Side-chain recognition between a minibinder and a Roseivirga DUF4358 domain-containing protein

Target sequence: MLKRLLFTSIAIVAISTTISAQSLTKTEKSAITKRVEAFIKGTIDKDYTGLLEFTYPKLFTMASKEMMLATFESMEDMGLNMMVDVMKIQQISALHESGNDQYALVKYSTEMRIGVSGQMAQPEAIASLEASFVNAYGKENVSYNEEKKQFEASGIKHMVLIKEEAYGPEWYIMEWNTDNPAIIQALLSPEVIQKASERIK

Starting binder, 87 residues: QKTILEKLEEQLEIFESIFKFFKKASGGDSNKFFLIDLKEKIKKYKKLIKKLKDGDDDDDDDEELNKFLIDQAPLNLDLYQAVFGAP

Backbone model:
């Protein structure tokens, strides 16, 4: 009799814990949505200074905001003009909690272009760049528009939304990029990386 | 408005900052392949920058510089996307 009651109590506690760990509150989803929409607007408008305010601050330990702005300018100066036309939120989900820190995953669709100019408009350069975009977006989702001198790509991408006590009360954004996992491994815990990898499949 | 030398020096500074961060973060060990590749990239940039500074004439080999820039462009784009979270 007593042993069966103890098992029933344990099961209830386990169910409650699982539900709490797997959901975001209405307030949390609203806060994430506002942060992501501002980041999207900055990306589409090429407001690089503005969008870096939403970027996960731990990233700036690798290179300052000033260096990151110079990198965006350097890409354009070398003949690569990135233009994002569409970024649409498709799903927001809880990913992980650790102590006072929270992580969420945002799935989004995107349509983007990369204009080539100068030395990058040469056939050899276009061929090399195409291989990179096909690797990133898949062959069926990348084309080169010869008339406009631009790559056109679309796809499904992910962001990790990060709220860590060390960086204050706000949600910050980090793009989920698997092409160079060493960068993700330096910035995110193994638990966050594993959960994101399992979910994004 | 920036010269090609100034652009290369800015890129080199970014790559050196990234290298320094990963070296410190890894204790010098956990990301050997990434650090090796980034170190080689830094070395190639330094060599080209020195060559451009020492060879201060108008008859620079534009074809050699052009080939270097073309060869580096997809690798630089991959690194920028990975570091800066570009879509």
């Amino acid at each position: 009799m007593l042993k069966r009651l103890l098992f029933t109590s344990i099961a209830i506690v386990a169910i409650s814990t699982t539900i709490s760990a797997q959901s975001l509150t209405k307030t949390e989803k609203s806060a994430i949505t506002k942060r992501v929409e501002a980041f999207i607007k900055g990306t589409i408008d090429k407001d690089y200074t503005g969008l870096l305010e939403f970027t996960y601050p731990k990233l700036f330990t690798m290179a300052s905001k000033e260096m990151m702005l110079a990198t965006f300018e350097s890409m354009e100066d070398m003949g690569l003009n990135m233009m994002v036309d569409v970024m649409k939120i498709q799903q927001i989900s809880a990913l992980h909690e650790s102590g006072n820190d929270q992580y969420a995953l945002v799935k989004y669709s995107t349509e983007m272009r990369i204009g080539v100019s100068g030395q990058m408009a040469q056939p050899e350069a276009i061929a090399s760049l195409e291989a990179s975009f096909v690797n990133a977006y898949g062959k069926e989702n990348v084309s080169y528009n010869e008339e406009k001198k631009q790559f056109e790509a679309s796809g499904i991408k992910h962001m990790v939304l990060i709220k860590e006590e060390a960086y204050g009360p706000e949600w910050y954004i980090m793009e989920w990029n698997t092409d160079n996992p060493a960068i993700i491994q330096a910035l995110l815990s193994p638990e966050v990386i594993q959960k994101a990898s399992e979910r994004i499949k | 408005q920036k010269t090609i030398l100034e652009k290369l020096e800015e890129q080199l500074e970014i790559f050196e900052s990234i290298f320094k961060f990963f070296k410190k973060a890894s204790g010098g060990d956990s990301n050997k392949f990434f650090l090796i590749d980034l170190k080689e990239k830094i070395k190639k940039y330094k060599k080209l920058i020195k060559k451009l500074k020492d060879g201060d004439d108008d008859d620079d080999d534009d074809e050699e510089l052009n080939k270097f820039l073309i060869d580096q462009a997809p690798l630089n784009l991959d690194l920028y996307q990975a570091v800066f979270g570009a879509p």

The site is largely nonpolar and rich in methionine. The binder's first helix lies against target Met62, Met67 and Met78, its second touches Ala182 and Ile183, and its third runs from Glu124 toward Met68 and Phe72. Every structure and binding outcome here is computed, not measured. Below, substituted residues are the binder's and their contact partners are the target's. Substitutions carry forward only when a mutant becomes the current lead.

When tyrosine in place of Phe21, leucine in place of Tyr80, proline in place of Gly85 and alanine in place of Pro87 enter the starting design, predicted binding holds steady. Leu80 adds target Phe72 and Pro85 reaches Phe39, but Tyr21 loses Ala186 and Ala87 loses a backbone hydrogen bond to Tyr137. Gains and losses may cancel.

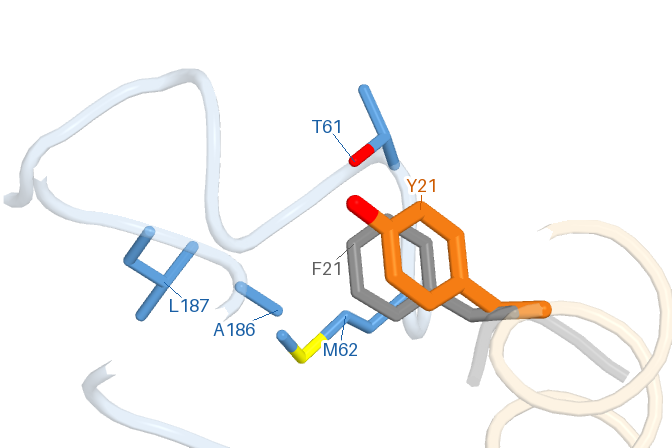
Tyrosine (orange) in place of Phe21 (gray), with target Thr61, Met62 and Ala186 in blue. Only one of the repeated predictions is pictured each time, with dashes for its possible hydrogen bonds; the text follows the consensus of the predictions, so the two can differ.

If you put phenylalanine in place of Ile14 and tyrosine in place of Phe21, predicted binding rises sharply, and this mutant becomes the current lead. Phe14 keeps target Met67 and Thr71 and adds Ala63, while Tyr21 again rests on Thr61 and Met62. The broad ring at 14 plausibly covers more nonpolar surface, although neither substitution is tested alone.

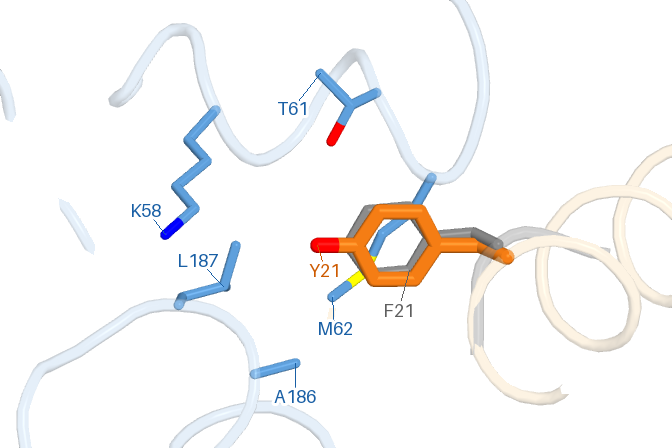
Tyrosine in place of Phe21, near target Lys58, Thr61 and Met62.

Valine in place of Ile18, leucine in place of Tyr21, tyrosine in place of Phe34 and alanine in place of Pro74 render the binder far less potent in prediction. The pose shifts. Val18 leaves target Met62, Leu21 trades Thr61 for Ile183, Tyr34 loses Asn180 and Ile183, and Ala74 only grazes Ser128 and Leu129.

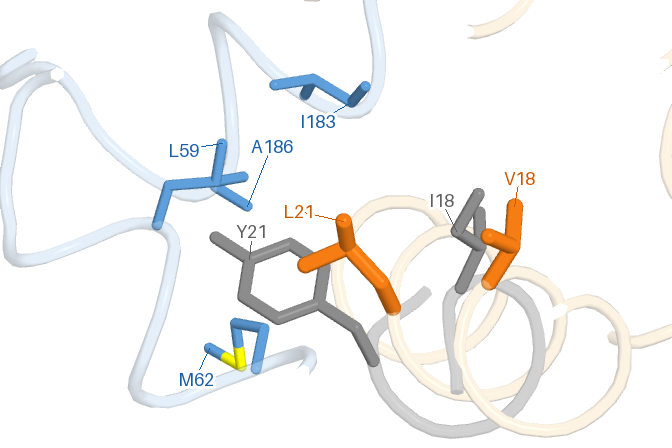
Leucine in place of Tyr21 and valine in place of Ile18, superimposed near target Met62 and Ile183.

When the current lead takes valine in place of Tyr21, lysine in place of Asn76, phenylalanine in place of Tyr80 and leucine in place of Pro87, modelled binding declines steeply. The mutant cannot be placed reliably, so its contacts are unknown. It lacks the ring that covered target Thr61 and Met62 and the hydroxyl that bonded to Met68's backbone.

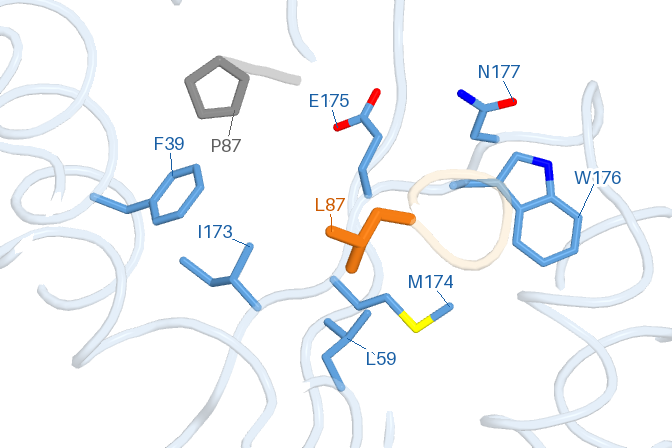
Leucine in place of Pro87, overlaid on the lead's pose near target Phe39 and Glu175.

If you put lysine in place of Asp71, isoleucine in place of Ala82 and leucine in place of Gly85, expected binding goes down. Lys71 removes a like-charge pairing with target Glu124, Ile82 adds Asn177 and Ile183, and Leu85 reaches Phe39. The first helix, however, loses contacts with Met78 and Thr71, perhaps unsettled by the added bulk.

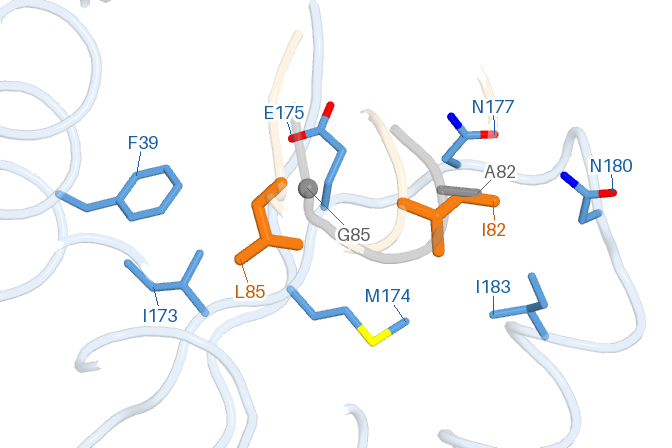
Leucine in place of Gly85 and isoleucine in place of Ala82, near target Phe39, Asn177 and Ile183.

Leucine in place of Phe14, arginine in place of Phe34 and leucine in place of Ile70 leave predicted binding much weaker. In a shifted pose, Leu14 loses target Ala63 and Leu70 exchanges Glu124 for Met120. Arg34 makes no lasting contact, its charge probably ill suited to Ala182 and Ile183.

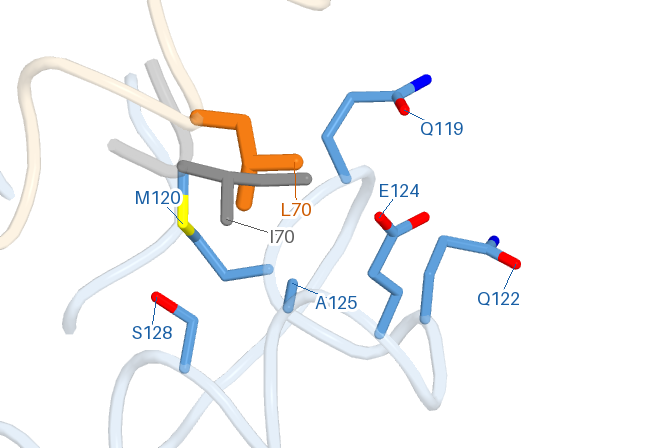
Leucine in place of Ile70, near target Met120, Glu124 and Ala125.

When histidine in place of Gln11 and glutamine in place of Phe14 are introduced, computed binding falls sharply. No dependable pose emerges. In the current lead, Gln11 hydrogen-bonds to target Ser74 and Phe14 covers Ala63, Met67 and Thr71, so disturbing either could be responsible.

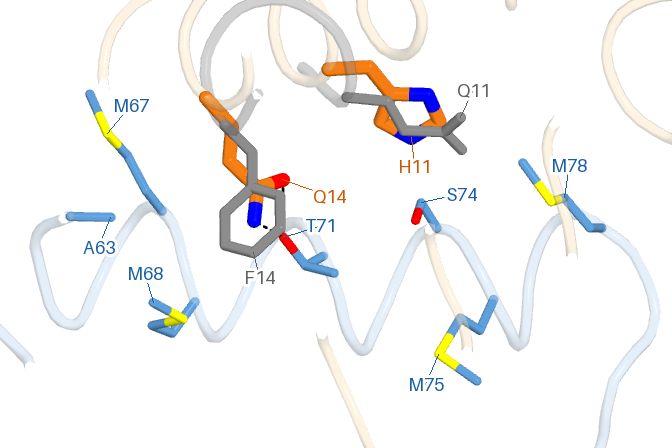
Glutamine in place of Phe14 and histidine in place of Gln11, near target Met67, Thr71 and Ser74.

If you put isoleucine in place of Lys7, valine in place of Glu10 and histidine in place of Ala86, predicted binding goes up, giving a new lead. Ile7 retains target Asp77 and Met78, Val10 settles against Ala70 and Ser74, which glutamate only brushed, and His86 makes glancing contacts. Compact nonpolar groups may suit this target helix better than long charged ones.

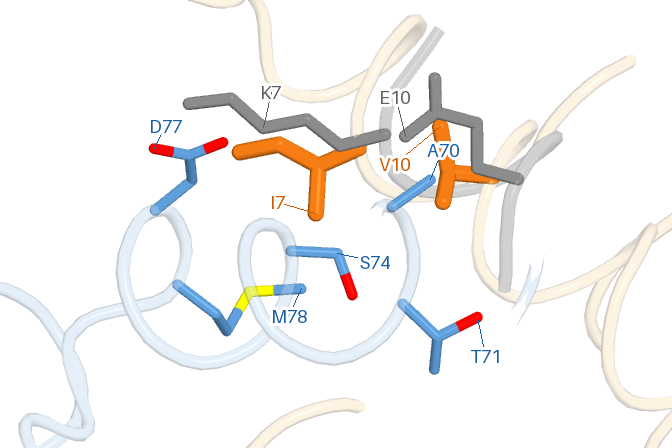
Isoleucine in place of Lys7 and valine in place of Glu10, near target Ala70, Ser74 and Met78.

Histidine in place of Phe15, methionine in place of Val83, proline in place of His86 and alanine in place of Pro87 render the modelled binder neither more nor less potent. Position 15 stays outside the interface. Met83 presses closer to target Leu59 and Met68 and Pro86 gains Phe39 and Tyr108, possibly offset by Ala87 releasing Thr43 and Met87.

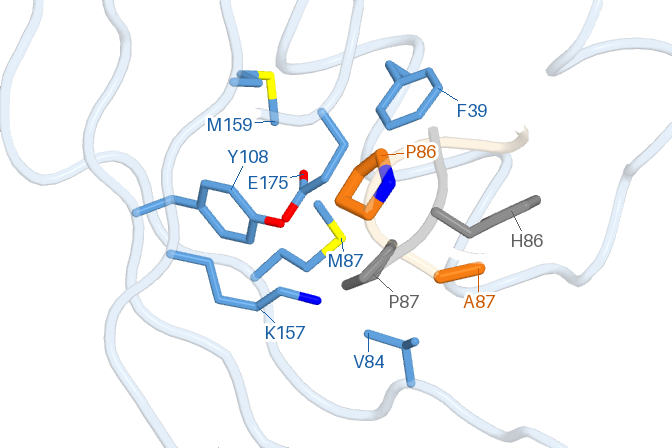
Proline in place of His86 and alanine in place of Pro87, near target Phe39, Met87 and Tyr108.

When the current lead takes glutamate in place of Phe34, phenylalanine in place of Ala82 and alanine in place of Pro87, predicted binding declines. Phe82 gains packing around target Leu59 and Met174, and Ala87 trades packing for a backbone hydrogen bond to Tyr137. Glu34 largely abandons Ala182 and Ile183, which may outweigh those gains.

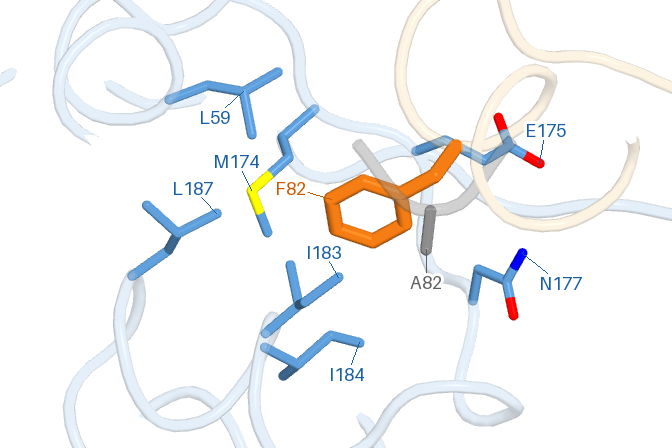
Phenylalanine in place of Ala82, near target Leu59, Met174 and Ile183.

If you put histidine in place of Phe34, alanine in place of Pro74 and threonine in place of Val83, computed binding goes down. His34 loses target Ala182 and Ile183, Ala74 loses Leu129, and Thr83, like valine, only skims Leu59 and Met68. Reduced nonpolar burial is a likely cause.

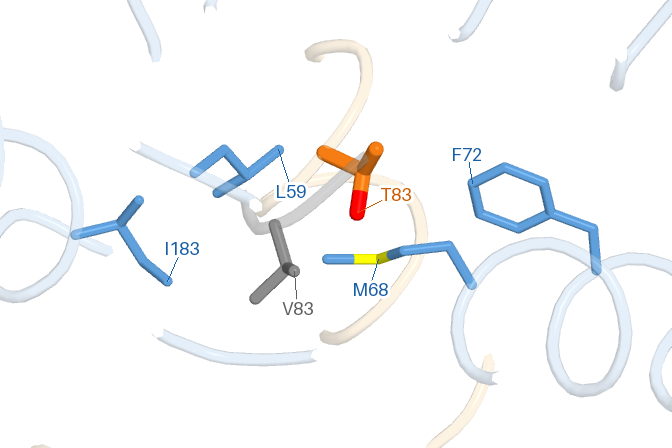
Threonine in place of Val83, near target Leu59, Met68 and Phe72.

Valine in place of Lys2, methionine in place of Phe22 and isoleucine in place of Leu79 leave predicted potency about the same. Val2 forfeits salt bridges to target Glu73 and Asp77, Met22 keeps Ala182, Ile183 and Ala186 but not Met62, and Ile79 remains marginal. The salt bridges seem dispensable, perhaps because water competes for the charges.

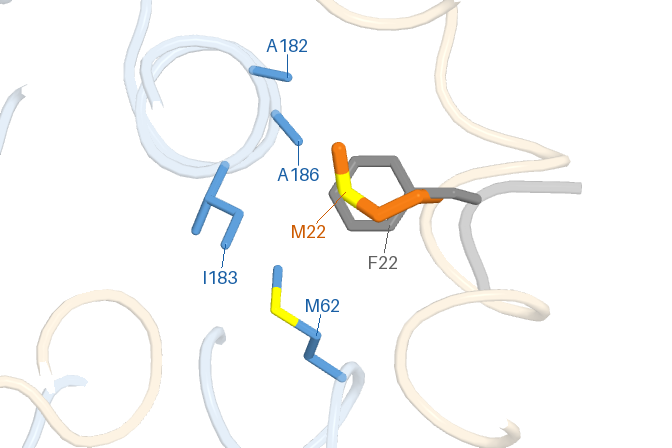
Methionine in place of Phe22, near target Met62, Ile183 and Ala186.

When asparagine in place of Asp71, tyrosine in place of Leu79 and lysine in place of Ala82 are introduced, modelled binding declines. Asn71 ends the repulsion with target Glu124, Tyr79 merely brushes Asn180, and Lys82 lies along Asn177, Asp179 and Ile183, where alanine made little contact. These contacts do not explain the loss.

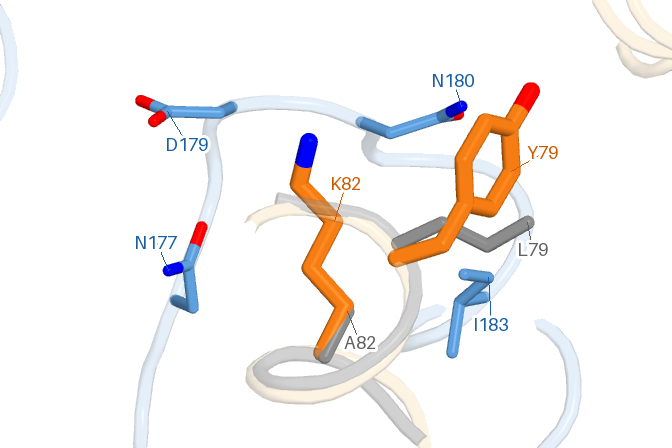
Lysine in place of Ala82 and tyrosine in place of Leu79, near target Asn177, Asp179 and Asn180.

If you put lysine in place of Ile36, valine in place of Ala73, asparagine in place of Asp78 and leucine in place of Tyr80, predicted binding rises, and the mutant becomes the current lead. Asn78 replaces repulsion from target Asp179 with hydrogen bonds to Asn177, Asp179 and Asn180, as a neutral amide can both donate and accept. Val73 moves from Met120 to target Leu80 and Leu129, binder Leu80 trades Met75 for Met68 and Phe72, and position 36 stays clear. No single substitution can be credited.

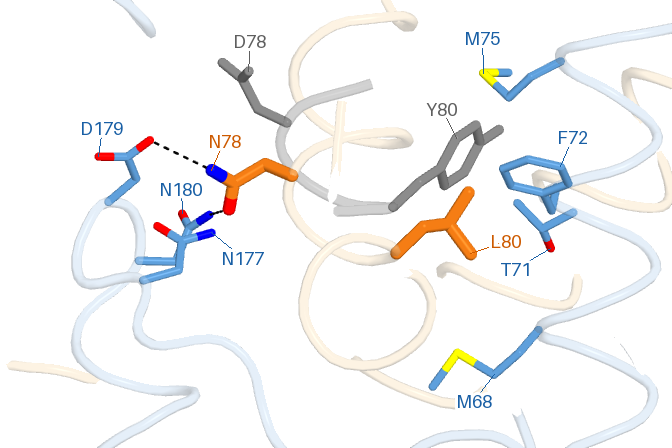
Asparagine in place of Asp78 and leucine in place of Tyr80, near target Met68, Phe72, Asn177 and Asp179.

Aspartate in place of Ser30 and phenylalanine in place of Tyr45 leave expected potency essentially unchanged. Asp30 drops a hydrogen bond to target Gln185, and position 45 remains off the interface. Binder Asn78 also loses its bonds to Asp179 and Asn180, suggesting these are not essential.

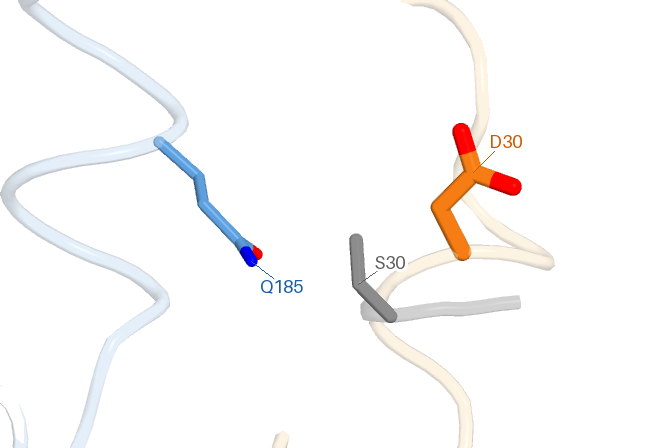
Aspartate in place of Ser30, near target Gln185.

When the current lead takes methionine in place of Phe14 and isoleucine in place of Val83, predicted binding declines. Met14 keeps target Thr71 but loses Ala63 and Met68, while Ile83 exchanges Leu52 for Ile183. A flexible chain may fill the ring's space poorly.

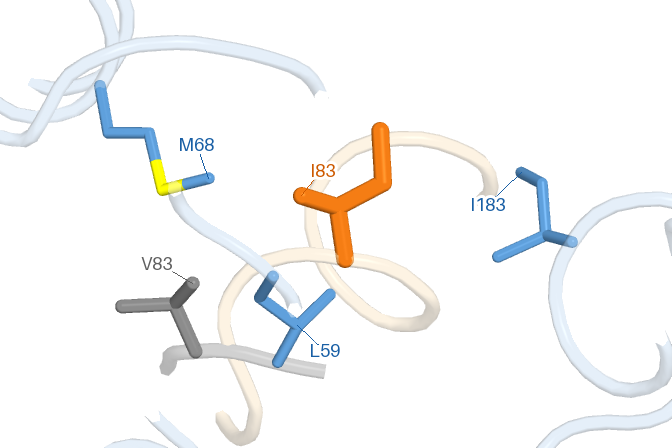
Isoleucine in place of Val83, superimposed near target Leu59, Met68 and Ile183.

The best design therefore carries Ile7, Val10, Phe14, Tyr21, Lys36, Val73, Asn78, Leu80 and His86. Its interface is modelled with confidence, and it is predicted to bind far better than the start.

Final sequence: QKTILEILEVQLEFFESIFKYFKKASGGDSNKFFLKDLKEKIKKYKKLIKKLKDGDDDDDDDEELNKFLIDQVPLNLNLLQAVFGHP

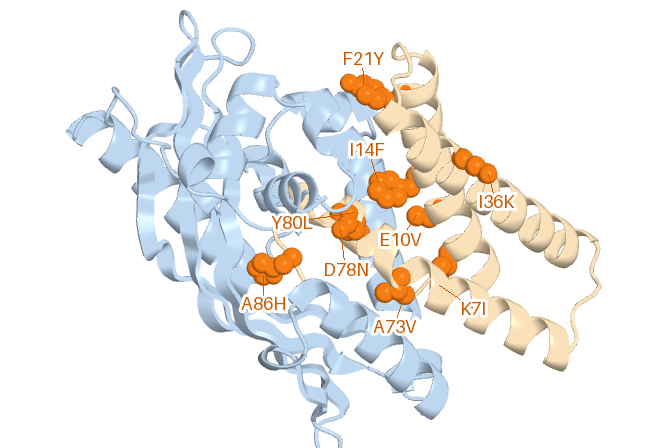
The final complex, with the target pale blue, the binder pale orange and substituted side chains as orange spheres.

Although substitutions always come in groups, the predictions favor a consistent pattern. They favor binder phenylalanine at 14 against target Ala63, Met68 and Thr71, an aromatic ring at 21 over Thr61 and Met62, and phenylalanine at 34 on Ala182 and Ile183. Aliphatic groups at binder positions 7, 10, 73 and 80, and a neutral amide at 78 beside target Asp179, accompany further predicted gains. The predictions disfavor nonaromatic residues at 14 or 21, polar ones at 34, alanine at 74 and bulky ones at 82, even where these add local contacts.